# Side-chain changes in a minibinder against acyl carrier protein

The target is acyl carrier protein from Roseateles.

Target sequence: MSINNALREVLAETLAIDTERFVAGTPLLGAVPELDSMGVTALIIAMEQRFSIQIADEDVGAQILASMGSLENYVCARLSGWGNA

Starting binder sequence: SEFEKAIEDAVEEYVYQMRKAKRLYEKYKKKLKGEGDEERIKILKKEYEDLKEKLEDRFKEKLRKILEEAADDN

Co-folded model of the target and the binder:
């Protein structure tokens, strides 16, 4: 399963919204009403579980949550760094 | 014991998630206090309590399944 598909599922399950039409340019924070402060918190916890990553508190903010693409890029970067060299 | 390990793992996960939720809640609350937005703080508190309830429900369900498996051994 692609990271994009898994991320859309996590968003849909966590926020109880339809993410089927979400694309890389889809804005998130400020555009999705369900993504308030505690909605963001719930999403971060769900992402940590789904992708088996830890998301530092200081990373939780407008930069990674700006769009579907920025969020996906963050997850990809964390998984690539975890891949061991 | 596998049973004790499963319970310990479930507790550790729950404690980690509850601590993270609390840290992020306190961060958001601090920002709102600096802005003087008491109405948003009330809303934030309610949302935080709702999130805690969801995490507790997931934890209770995990424990319930572990205990059911132990009871079936007798």
């Amino acid at each position: 399963m692609s990271i994009n598909n898994a991320l859309r599922e996590v968003l849909a399950e966590t926020l109880a919204i339809d993410t089927e039409r979400f694309v890389a340019g889809t804005p998130l924070l400020g555009a999705v009403p369900e993504l308030d402060s505690m909605g963001v918190t719930a999403l971060i916890i769900a992402m940590e579980q789904r992708f088996s990553i830890q998301i530092a508190d200081e990373d939780v903010g407008a930069q990674i949550l700006a769009s579907m693409g920025s969020l996906e890029n963050y997850v990809c970067a964390r998984l690539s760094g975890w891949g061991n060299a | 014991s596998e049973f004790e390990k499963a319970i310990e793992d479930a507790v550790e996960e729950y404690v980690y998630q509850m601590r993270k939720a609390k840290r992020l809640y306190e961060k958001y609350k601090k920002k709102l206090k600096g802005e003087g937005d008491e109405e948003r703080i009330k809303i934030l508190k309610k949302e935080y309590e709702d999130l805690k309830e969801k995490l507790e429900d997931r934890f209770k369900e995990k424990l319930r399944k572990i205990l059911e498996e132990a009871a079936d051994d007798n």

All structures and binding outcomes here are computed predictions, with no affinity measurements behind them.

## Helix 1 opposite target T41, E48 and D57

Round 1 makes the change L24H in binder helix 1, where the leucine rests against target T41 and D57. Predicted affinity decreases sharply, and the starting sequence remains the working design. The variant cannot be placed on the target with confidence, which suggests that a polar imidazole is a poor substitute for leucine's nonpolar surface here.

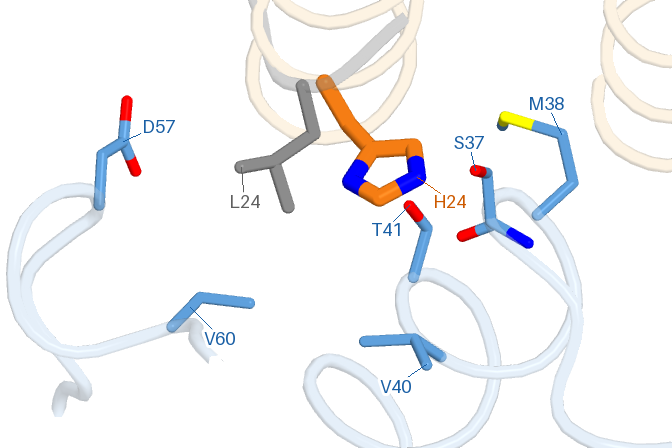
L24H is overlaid on the earlier design's pose near target T41, D57 and V60, with the old side chain gray, the new one orange and target residues blue. These views use one predicted model apiece and draw its polar contacts as dashes; only those that persist from model to model count as bonds in the text.

Round 2 tests Y16L, replacing a helix 1 tyrosine that lies against target E48 and hydrogen bonds to it. The variant is a poorer predicted binder, so Y16 stays. Leucine makes no lasting contact with the target, probably because it is shorter and has no hydroxyl to offer the carboxylate.

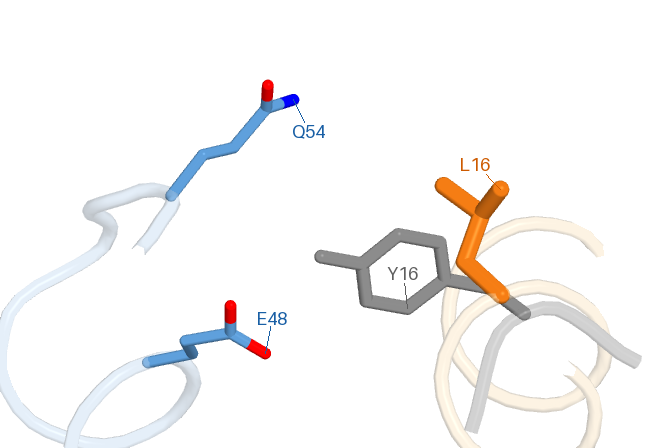
Y16L is shown with target E48 and Q54.

## Helix 2 around target M38

Round 3 introduces E47Y in binder helix 2. The glutamate touches target M38 and sits near the like charge of target D36. The change is predicted to diminish binding greatly and is dropped. No reliable binding geometry emerges, so any benefit from removing the repulsion may be outweighed by the difficulty of fitting a bulky ring.

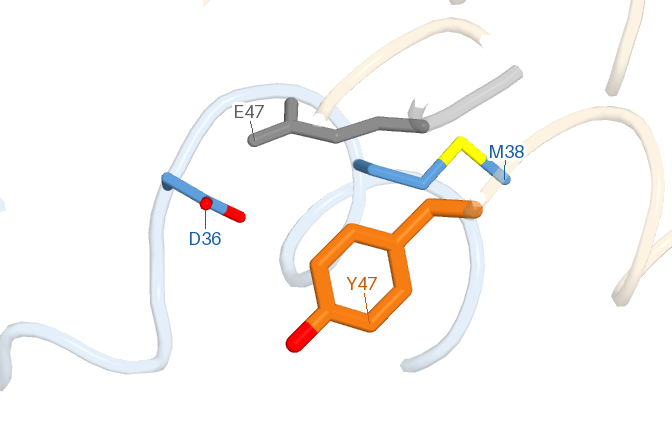
E47Y appears beside target D36 and M38.

In round 4, E47N replaces the same glutamate, next to target D36 and M38, with a small neutral amide. Predicted affinity is lower, and E47 is retained. The asparagine hydrogen bonds to D36 and still touches M38, but binder Y28 loses its own contact with that methionine. The new bond may come at the price of poorer packing nearby.

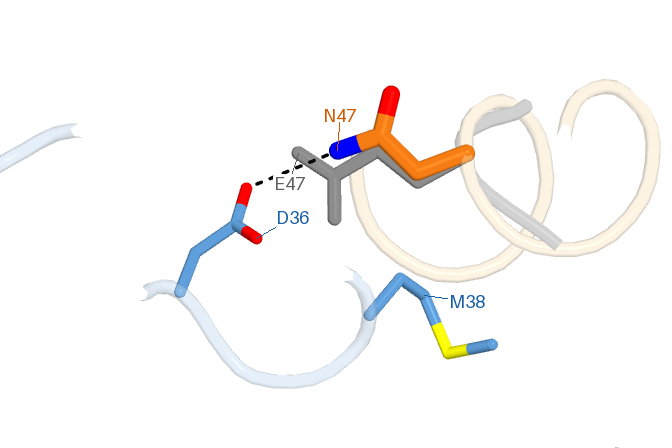
E47N is drawn with target D36 and M38.

Round 5 makes L44S at a helix 2 leucine that also contacts target M38. Predicted affinity decreases, and the change is set aside. Serine only grazes the methionine and is probably too small and polar to cover its hydrophobic side chain.

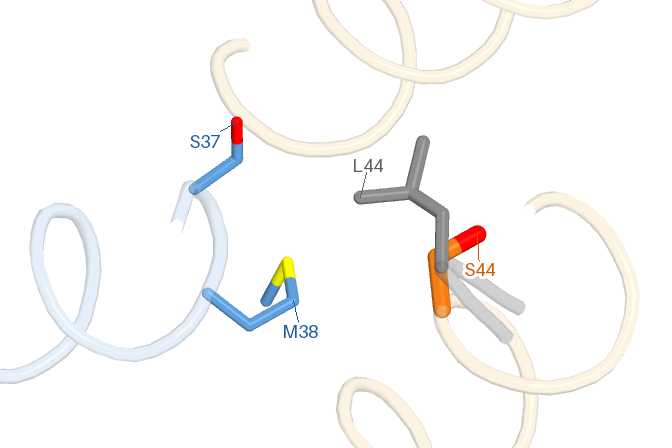
L44S is shown alongside target S37 and M38.

Round 6 applies L51S farther along helix 2, where the leucine sits against target T41 and A42. The result is a much poorer predicted binder, and L51 stays. The variant's placement on the target is uncertain. A likely reason is that serine cannot bury the methyl groups of these small target residues as leucine does.

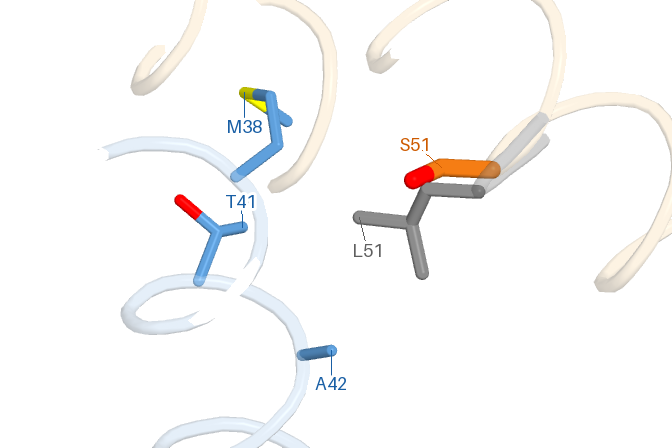
L51S is superimposed on the earlier design's pose, with target M38, T41 and A42.

## Side chains facing target D57 and M38

Round 7 tests R23Y in helix 1, where the arginine forms a salt bridge with target D57. Predicted affinity is far lower, leaving the working design unchanged. The variant has no dependable bound arrangement. Tyrosine can donate a hydrogen bond but carries no positive charge, so the result points to a need for the ion pair.

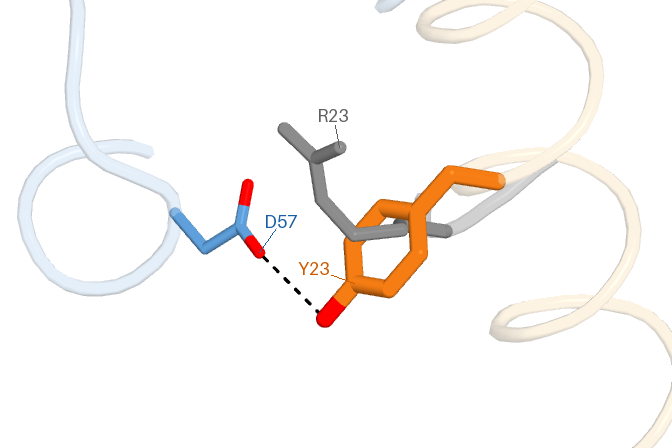
R23Y is shown with target D57.

Round 8 introduces Y28L. This helix 1 tyrosine lies against target S37 and M38 and hydrogen bonds to the S37 backbone and to target T41. The change is predicted to diminish binding strongly and is not kept. The complex is no longer modelled with confidence. Leucine lacks both the ring and the hydroxyl, and either loss could be responsible.

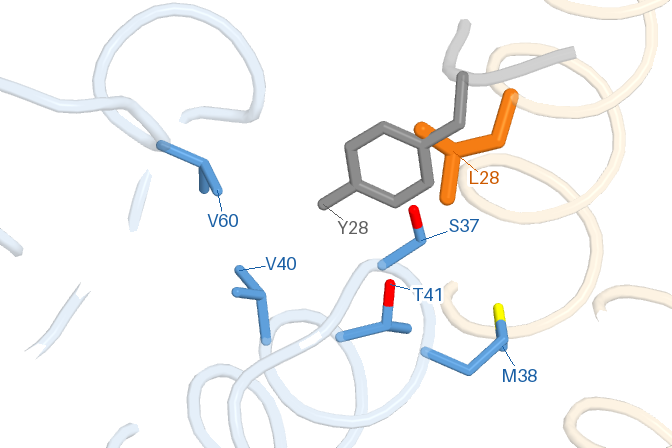
Y28L appears with target residues including S37, M38 and T41.

In round 9, Y48Q replaces a helix 2 tyrosine that touches target M38. The variant is a poorer predicted binder, so the tyrosine remains. Glutamine still reaches M38, but binder Y25 no longer does. The ring at binder position 48 may help organize the side chains that surround the methionine.

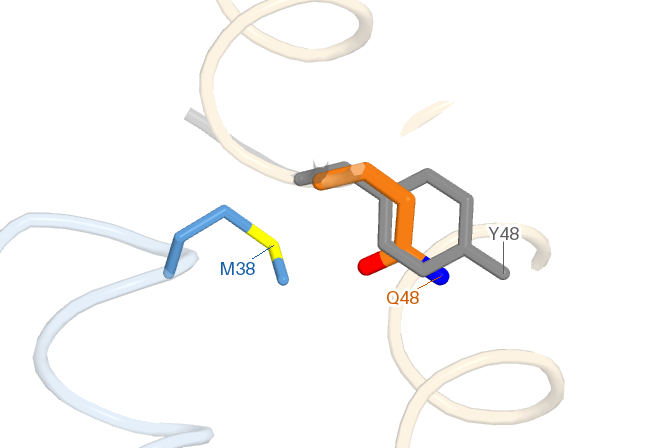
Y48Q is drawn next to target M38.

Round 10 makes E47F, returning to the binder glutamate that contacts target M38 and lies close to target D36. Predicted affinity decreases steeply, and E47 again stays. As with tyrosine, no trustworthy placement is found. The two results suggest that the aromatic ring itself fits badly, with or without a hydroxyl.

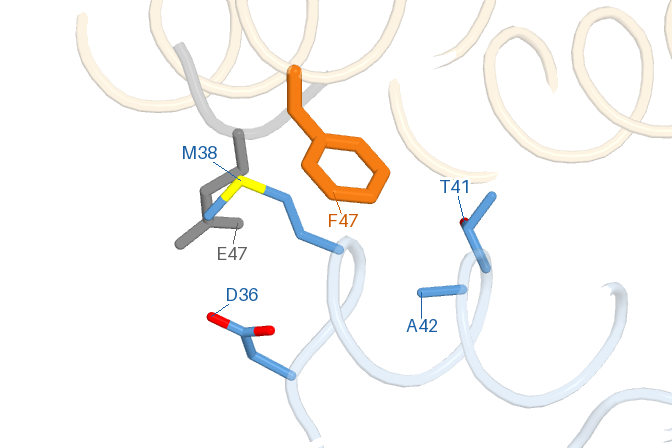
E47F is shown with target D36, M38, T41 and A42.

Round 11 makes L24F, returning to the helix 1 leucine that rests on target T41 and D57. Predicted affinity increases, and this variant becomes the working design. Phenylalanine keeps both contacts and also reaches target V60. Its larger, nonpolar ring plausibly buries more hydrophobic surface, a role that would suit the polar ring of histidine much less.

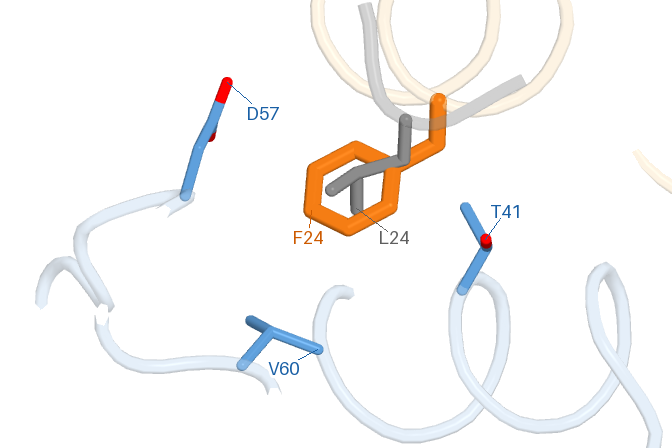
L24F appears with target T41, D57 and V60.

Round 12 tests F24V, exchanging the ring that touches target T41, D57 and V60 for a compact aliphatic group. Predicted affinity is much lower, and F24 is carried forward. The valine variant cannot be positioned reliably. Hydrophobicity alone appears insufficient here: valine probably lacks the necessary reach, and its branched shape is also less favorable in a helix.

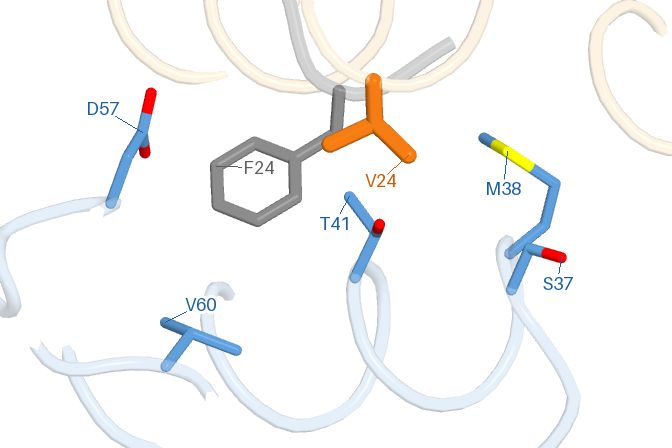
F24V is drawn with target residues including T41, D57 and V60.

## The contact surface and its surroundings

Round 13 introduces D72K near the end of helix 2, where the aspartate has no persistent contact with the target. The variant is a far poorer predicted binder and is discarded. Lysine makes no persistent contact either, so the contacts do not explain this result.

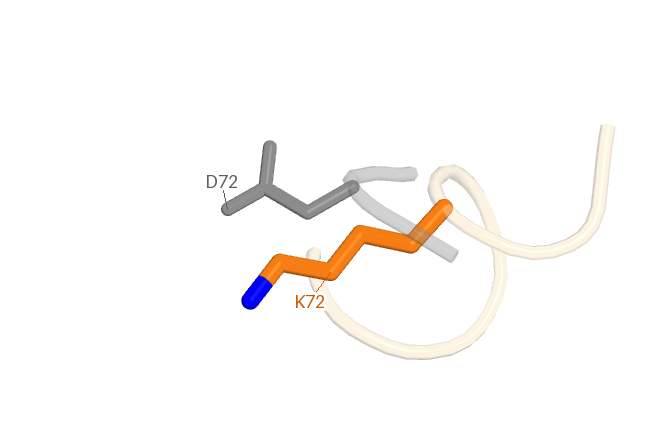
D72K is shown with no target residue near enough to draw.

In round 14, L44Y replaces the helix 2 leucine that lies against target M38. Predicted affinity decreases greatly, so L44 stays. Tyrosine touches target S37 as well as M38, while binder L51 loses contact with target T41. The larger ring may shift helix 2 on the target surface. Taken with the serine result, this suggests a preference for a medium-sized nonpolar side chain.

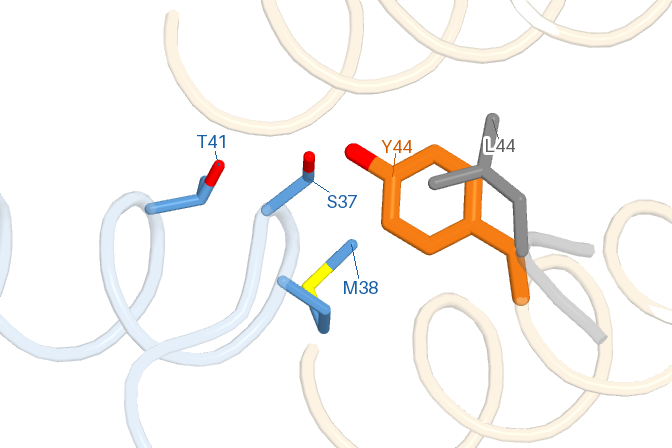
L44Y appears alongside target S37, M38 and T41.

Round 15 tests K20M in helix 1. The lysine lies along target E48, forms salt bridges with target E48 and D57, and hydrogen bonds to the backbone of target I55. The change is predicted to diminish binding severely and is rejected. No well-defined complex is obtained. Methionine resembles the lysine stalk but lacks its charged tip, whose polar interactions are the likely critical loss.

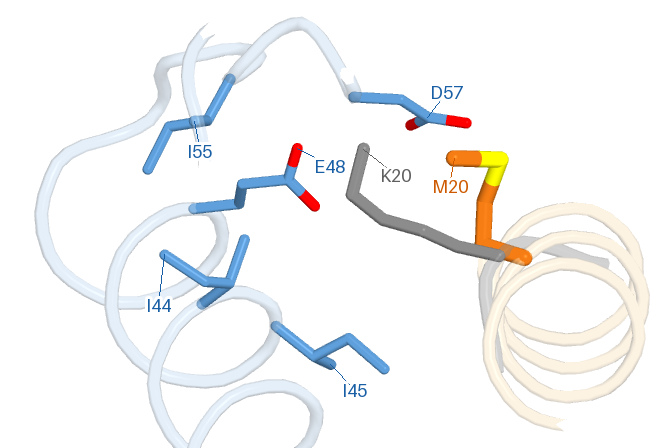
K20M is overlaid on the earlier design's pose, with target residues including E48, I55 and D57.

Round 16 makes K27E at a helix 1 lysine that does not consistently touch the target. Predicted affinity is far lower, and K27 is retained. The variant's binding geometry is uncertain, and no direct contact accounts for the outcome. One possibility is longer-range repulsion between the new glutamate and target D57.

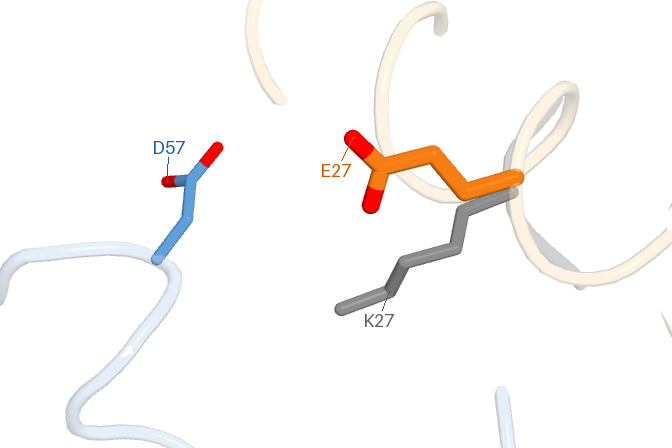
K27E is superimposed on the earlier design's pose, with target D57.

Round 17 introduces R58N in helix 2, where the arginine only brushes target Q49. The change is predicted to boost binding and joins L24F in the working design. Asparagine has no sustained contact with the target, leaving the gain unexplained by the contacts.

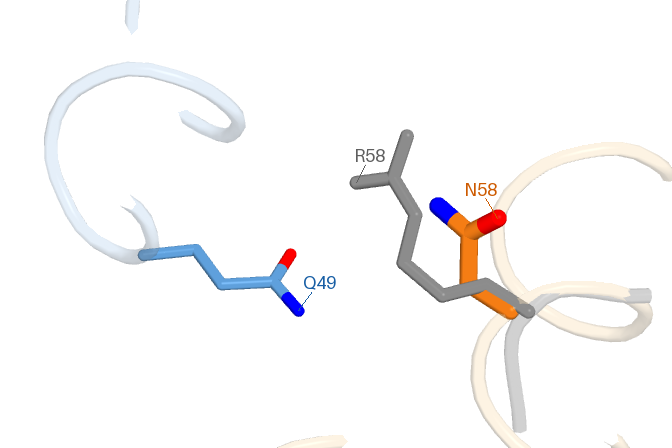
R58N is shown with target Q49.

## The interface as a whole

The best design overall carries L24F and R58N. It is a much better predicted binder than the starting design, and its interface is modelled with confidence.

Final binder sequence: SEFEKAIEDAVEEYVYQMRKAKRFYEKYKKKLKGEGDEERIKILKKEYEDLKEKLEDNFKEKLRKILEEAADDN

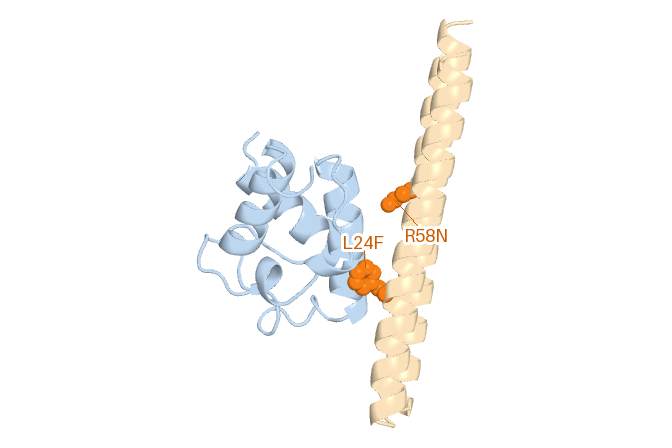
The whole final complex is shown with the target pale blue, the binder pale orange and the side chains changed by L24F and R58N as orange spheres.

The predictions favor a binder that meets the target's acidic residues with positive charges and hydrogen bond donors. On helix 1, K20 bridges target E48 and D57, R23 pairs with D57, and Y16 hydrogen bonds to E48. Beside them, binder position 24 calls for a large nonpolar side chain. Phenylalanine, which extends to target V60, does best among those tried.

Around target M38, the predictions favor an aromatic and aliphatic enclosure formed by binder Y25, Y28, L44 and Y48. Y28 keeps its packing in the final model, although its initial hydrogen bonds no longer appear. Binder L51 continues the nonpolar surface over target T41 and A42, and binder Q17 and L55 cover target I45. Those two residues and Y25 are never varied, so their preferences remain untested. At binder position 47, glutamate is preferred to asparagine, tyrosine and phenylalanine despite its proximity to target D36. At binder position 58, asparagine is preferred to arginine without an evident structural reason.

The predictions argue against neutralizing binder K20 or R23, reversing the charge of K27 or D72, and giving up the tyrosines at 16, 28 or 48. They also disfavor short or polar replacements at binder positions 24, 44 and 51, and aromatic rings at 44 and 47, even where a ring adds a contact of its own.